# Mutating a minibinder against the Transposase IS200 like protein of Calycomorphotria hydatis

Target sequence: MYNDPIAYFLTWTTYGTWLSGDGRGWIRDDSSEIQSESLPLQFLSDAMLTEPAFILSKQQRMDIKSAIEERVKYKRWILHAINVRTNHVHVVVSTRETSGKQSMSQLKSWATRRLKQTQQDRQKWWTRGGSARSIFTDSSLESIIHYVLHEQ

Starting binder sequence: MSEEILKYMKKVSKQLKKNYPDKDIIVGPSPKDEDGHQYVYGLVLDKKGNILLRVMLDLNENGKFLHAFIRKDDDMEHYSAKEFKKKFLGEN

Predicted complex (target, then binder):
Amino acid sequence: MYNDPIAYFLTWTTYGTWLSGDGRGWIRDDSSEIQSESLPLQFLSDAMLTEPAFILSKQQRMDIKSAIEERVKYKRWILHAINVRTNHVHVVVSTRETSGKQSMSQLKSWATRRLKQTQQDRQKWWTRGGSARSIFTDSSLESIIHYVLHEQ
Amino acid sequence: MSEEILKYMKKVSKQLKKNYPDKDIIVGPSPKDEDGHQYVYGLVLDKKGNILLRVMLDLNENGKFLHAFIRKDDDMEHYSAKEFKKKFLGEN
């Protein structure tokens, strides 16, 4: 006997987020010393990206928020909270019959559509996938809303 | 490098080596982003250098640990700071 979620906590990241590095100050598993040399993370990031990492400008963060609000309204979903950072997005949303992963996919697509209006030459926007957690209680929902809006 | 970045680099490195004793562990910081946030990245590598798992911790401009992400292949999990400390670092 499975109860349907009352909402989903969605999180996804921008292209290149997972491949970024500083190139300095790293630790290996067998050392307590900080290394001053170039970091393998930076080297791996440069070799893996086919275009620059996508970092959201302040205007792009506002555009994404607006686009997500429009989509949620169109779908007659309920948007409880949204926070857009330079490299990730948090959304708390009630979607009725749409799954968390499917709703995340739709919101990512709608955000991309809006971003393409002002940046048409980029091909890679988001890391594939993301996190979609089911929320089952009003208490958890209230806690997660507070977290998204006030603890970022 | 700030005290908080170094603190979490050491905590992540220690826990990853404990969880993956036969793998190479590399942990390092990012540059600060435009909002002053800085990230701690952790990698678990096999002997061929393939990345088996990635960890990213987000610390704000004041050094407060906010949340973490763990990615394996296309699967990603998001953890609040409290959840990550409890479930990954084994803390209270």

All structures and binding outcomes here were computed, with no experimental measurement behind them.

## S to T at position 30, Y to F at position 41, F to M at position 69

These three mutations left computed binding level with the starting design, the first reference. Without a hydroxyl, binder F41 lost the hydrogen bond to the target's T17 backbone. M69 kept target T13 and W18 but gave up T11 and H88, while T30 settled against target G21. The reference stayed.

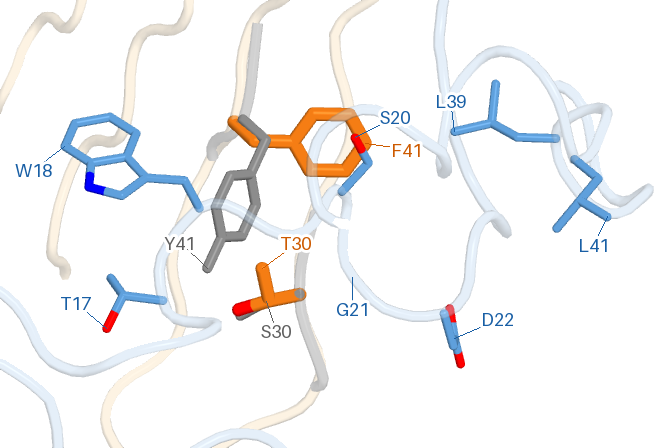
Y to F at position 41 and S to T at position 30 near target T17, S20 and G21, with old side chains gray, new ones orange and target residues blue. Only one of the repeated predictions is pictured each time, with dashes for its possible hydrogen bonds; some don't hold up in repeat predictions, and the text doesn't count them.

## R to M at position 54

The calculation was indifferent to methionine at this strand position, and it was not kept. It lay against target W18 as arginine had, but could not donate a hydrogen bond to that residue's backbone. The bond therefore appeared dispensable.

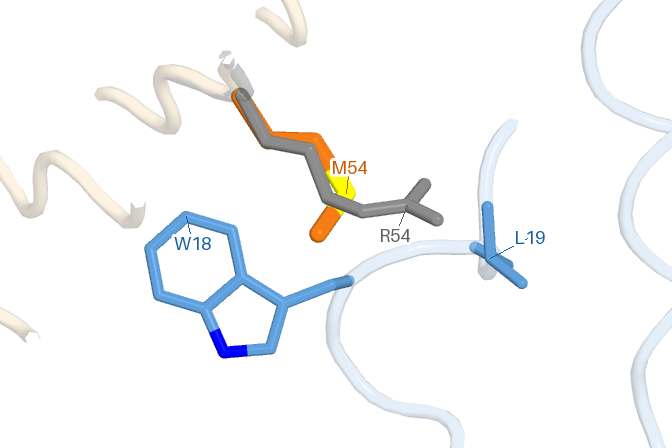
R to M at position 54, beside target W18 and L19.

## I to L at position 25, H to Y at position 67

This pair of strand mutations was predicted to diminish binding greatly and was dropped. L25 preserved the backbone hydrogen bonds to target D29. Binder H67 had touched both H88 and H90 of the target, whereas tyrosine hydrogen-bonded to H88 and lost H90. The larger ring may have fitted poorly there, although neither mutation was tested alone.

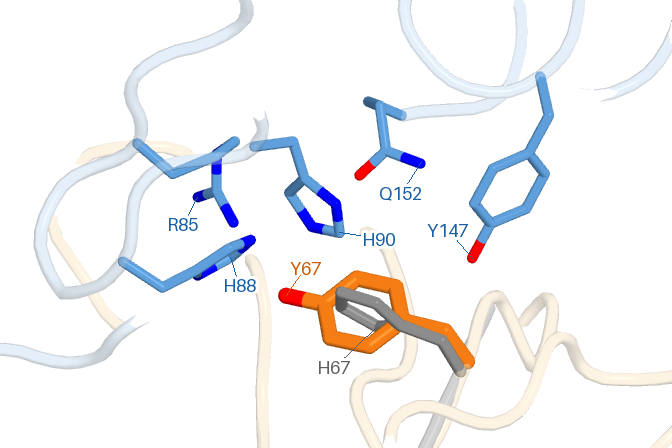
H to Y at position 67, with target H88, H90 and Y147.

## K to F at position 10

Computed binding went down with phenylalanine in the binder's first helix, so lysine stayed. Lysine had only grazed target I27, while the ring reached I27, S32 and I34. These added contacts did not explain the decline.

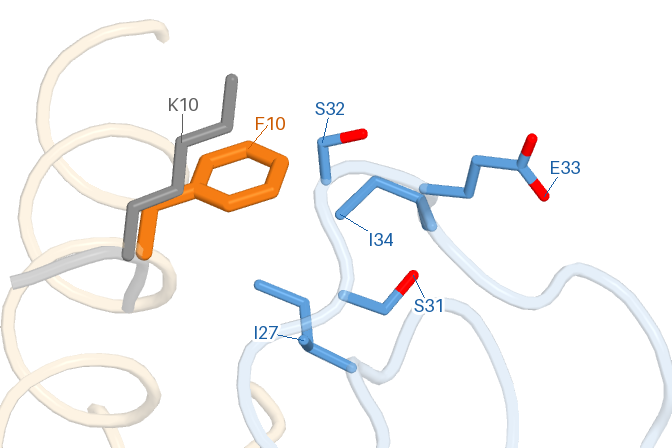
K to F at position 10, near target I27, S32 and I34.

## V to I at position 55

Isoleucine made no appreciable difference to the score and was not adopted. Both side chains merely brushed target W18 from their strand, so the extra carbon probably had little to engage.

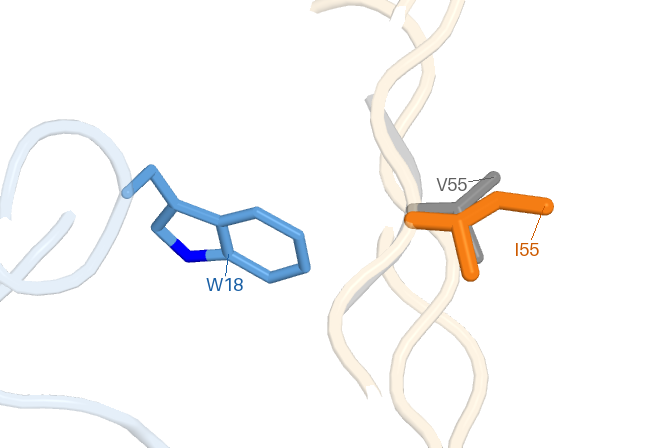
V to I at position 55, near target W18.

## R to M at position 54, R to K at position 71

Replacing both arginines left predicted binding about the same, and the reference stood. Hydrogen bonds to the backbone of target W18 and R128 disappeared, but both new side chains still lay on W18, and K71 retained target T127. Covering the tryptophan seemed to matter more than those bonds.

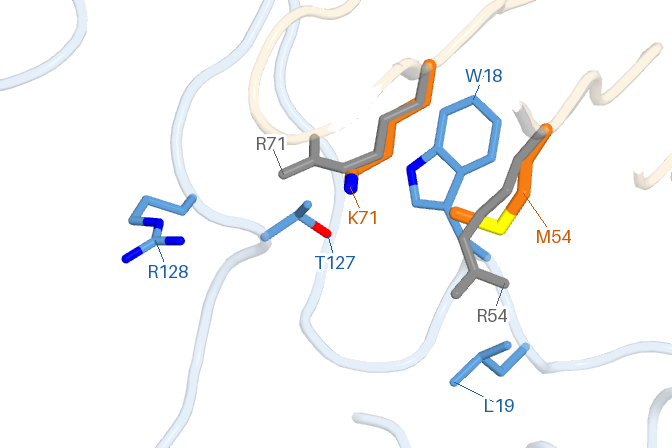
R to K at position 71 and R to M at position 54, with target W18, T127 and R128.

## G to Y at position 28, I to A at position 70

The calculation favored this variant, which became the reference. Glycine in the binder's first strand had scarcely reached the target, whereas tyrosine rested against target G21, W26, L39 and L44. Position 70 remained at the fringe of target W18. Filling a largely hydrophobic patch with a ring was the likelier source of the gain, though the mutations were not separated.

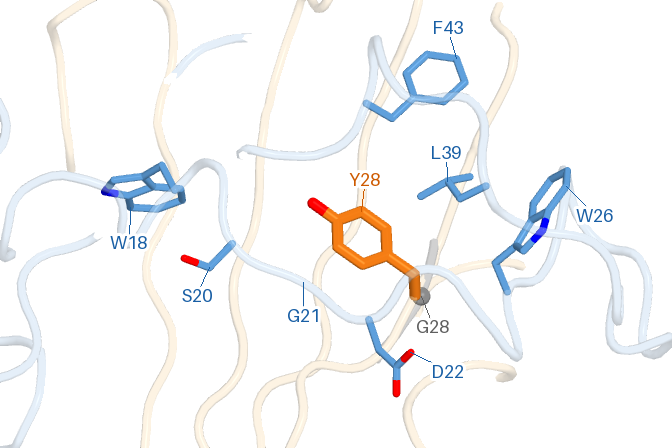
G to Y at position 28, among target G21, W26 and L39.

## D to T at position 35, D to E at position 74

With these two loop mutations, the design was expected to be a weaker binder, and both were discarded. Neutral T35 traded salt bridges with target R61 and R85 for a hydrogen bond to R85. E74 still touched target R128 but no longer formed a salt bridge. Lost charge pairing at either site could have been responsible.

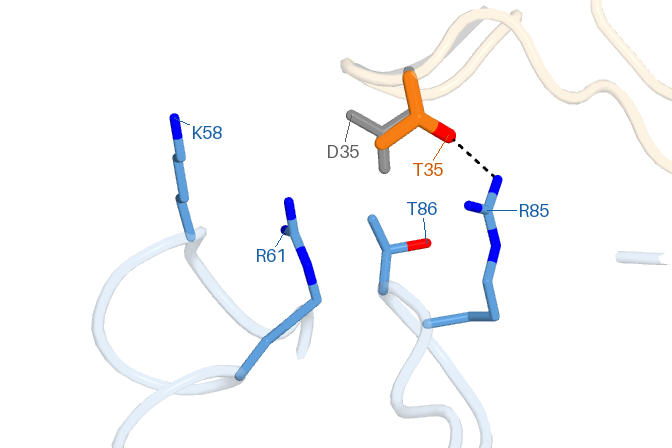
D to T at position 35, facing target K58, R61 and R85.

## R to M at position 71

Computed binding held steady with methionine, which was not carried forward. Contact with target W18 survived while the hydrogen bond to the target's R128 backbone vanished, suggesting that arginine served here mainly through its long aliphatic stem.

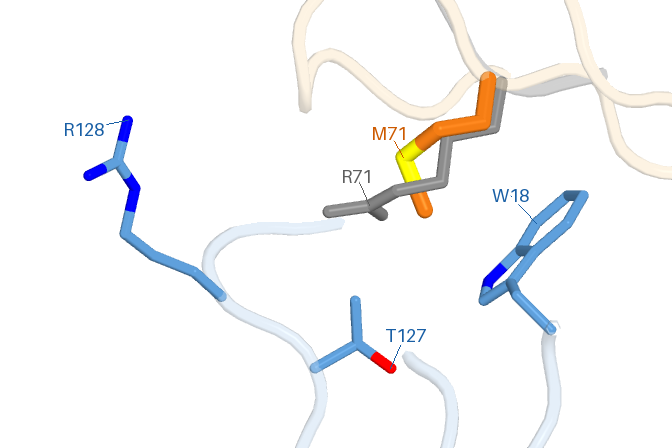
R to M at position 71, beside target W18, T127 and R128.

## L to F at position 66

Phenylalanine at this strand position was inferior by the score, and leucine remained. The backbone hydrogen bond to target Y147 and the contact with target Q152 persisted, while binder F69 lost target T13. The ring may have disturbed nearby packing, but the contacts offered little explanation.

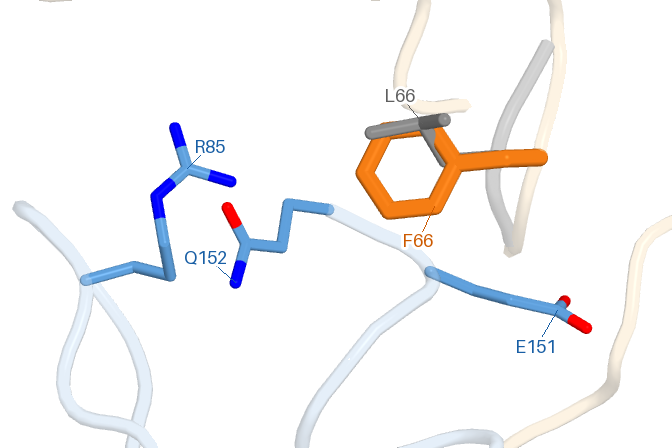
L to F at position 66, near target E151 and Q152.

## S to F at position 80

This mutation in the last strand was predicted to boost binding and entered the reference. Serine had met only Y147 of the target; phenylalanine also reached F9, R133 and I144. A large nonpolar ring plausibly suited this patch of aromatic and aliphatic groups. Binder H78 also gained a backbone hydrogen bond to target S131.

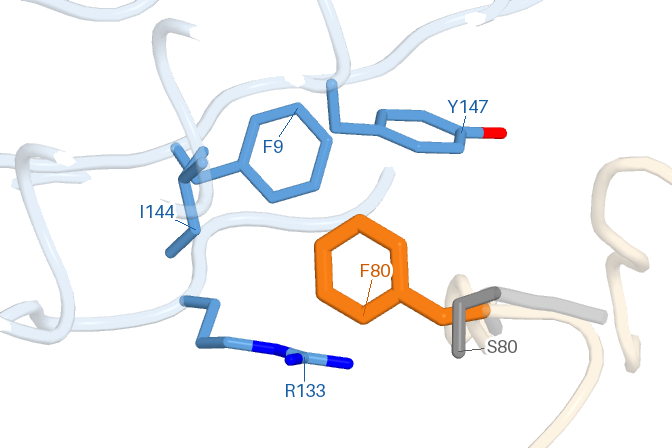
S to F at position 80, among target F9, R133, I144 and Y147.

## R to S at position 54, R to L at position 71

Computed binding went down sharply for this pair, which was rejected. Both residues still touched target W18, but L71 exchanged target T127 for G130 and S131. The binder shifted on the target, and its D33 lost hold of target T86. Since longer replacements had been tolerated, shortening both side chains may have undermined the fit around W18.

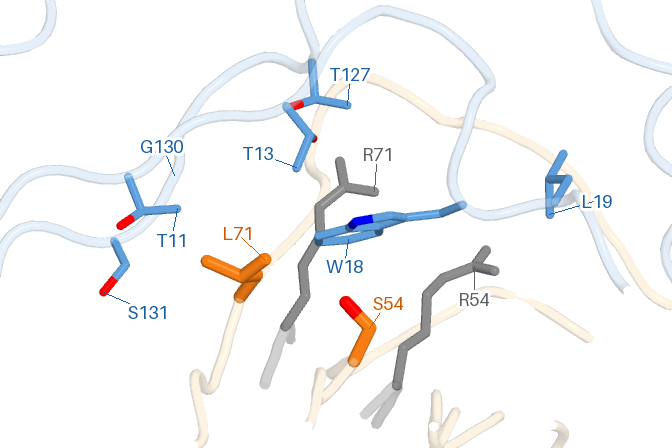
R to L at position 71 and R to S at position 54, with target W18, T127, G130 and S131.

## L to H at position 43, H to E at position 67, F to M at position 69

This variant was superior by the score, and all three mutations were carried forward. E67 kept histidine's hydrogen bonds to target H90 and Y147 and added one to H88, a fitting set of donors for a carboxylate. M69 preserved contacts with target T11, W18 and H88, and position 43 stayed peripheral. Glutamate was a plausible contributor, but its effect was not isolated.

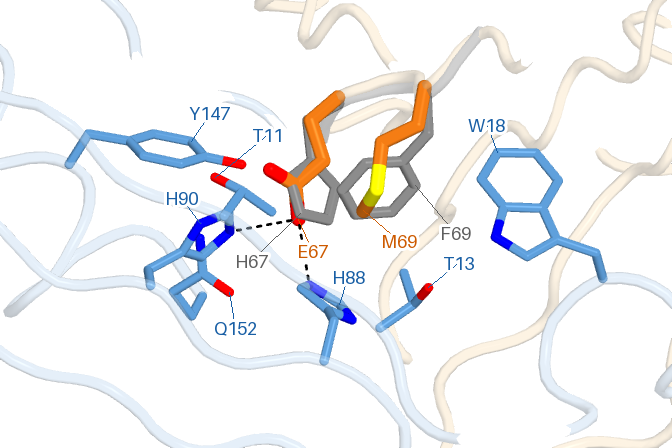
H to E at position 67 and F to M at position 69, with target W18, H88, H90 and Y147.

## R to Y at position 71

Tyrosine was neither favored nor disfavored by the calculation, so arginine stayed. The ring maintained contact with target W18 and T127 and added a hydrogen bond to the R128 backbone. Gaining that bond seemed to matter as little as losing it had.

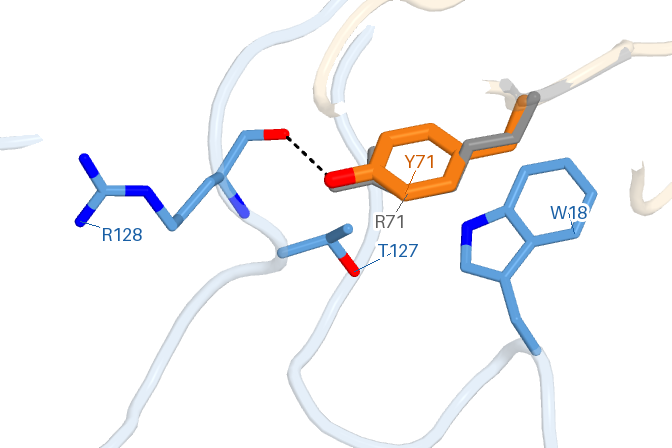
R to Y at position 71, beside target W18, T127 and R128.

## N to S at position 50, M to A at position 56

The calculation disfavored these smaller side chains, and neither was retained. Loop position 50 lost a marginal contact with target D46. On the strand, methionine had spanned target T17 and W18, whereas alanine reached only W18. Thinner packing there was the more likely cause, though the loop mutation could have contributed.

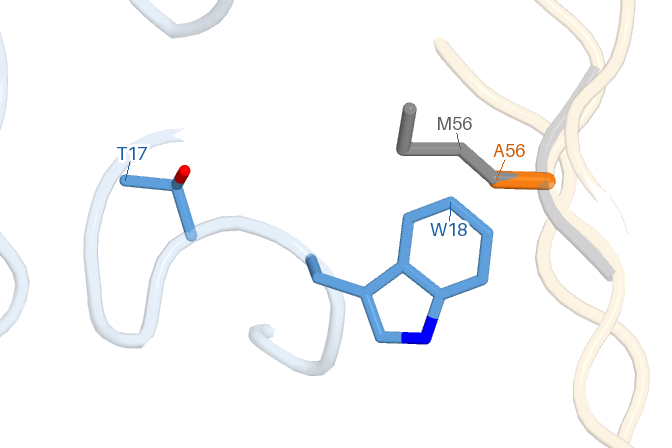
M to A at position 56, next to target T17 and W18.

## I to L at position 26, D to E at position 74, F to L at position 80

Predicted binding was essentially unchanged, and the reference was kept. L26 held target W26 and L39 but lost R28 and F43. E74 preserved the salt bridge to target R128 this time, and L80 retained only target Y147. The contacts did not explain why so much lost packing was tolerated.

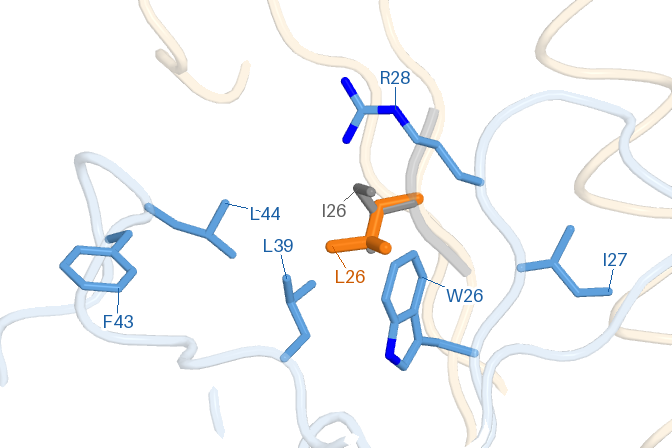
I to L at position 26, with target W26, R28, L39 and F43.

## The resulting design and what the target favors

The best design combined G to Y at position 28, L to H at position 43, H to E at position 67, F to M at position 69, I to A at position 70 and S to F at position 80. It was expected to be a much stronger binder than the starting design, and its interface was modelled with confidence.

Final binder sequence: MSEEILKYMKKVSKQLKKNYPDKDIIVYPSPKDEDGHQYVYGHVLDKKGNILLRVMLDLNENGKFLEAMARKDDDMEHYFAKEFKKKFLGEN

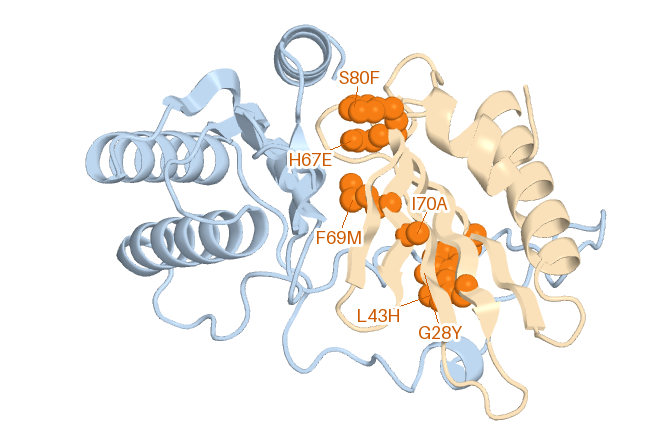
The final complex, with the target pale blue, the binder pale orange and the mutated side chains as orange spheres.

The predictions favored a binder that paired its backbone at positions 25 and 27 with target D29 and I27, and surrounded target W18 with long or aromatic side chains at positions 41, 54, 56, 69, 71 and 76. Favored variants placed tyrosine at 28 against target W26 and L39, and phenylalanine at 80 against target F9, I144 and Y147. Only the latter gain was isolated, and leucine was tolerated there alongside other mutations.

Among polar contacts, the predictions favored designs with glutamate at binder position 67, facing target H88, H90 and Y147, and acidic loop residues at 35 and 74, facing target R61 and R128. They argued against phenylalanine at binder positions 10 and 66 and against shortening 54 and 71 together. Less certainly, because each came with another mutation, they also discouraged tyrosine at 67, threonine at 35 and alanine at 56.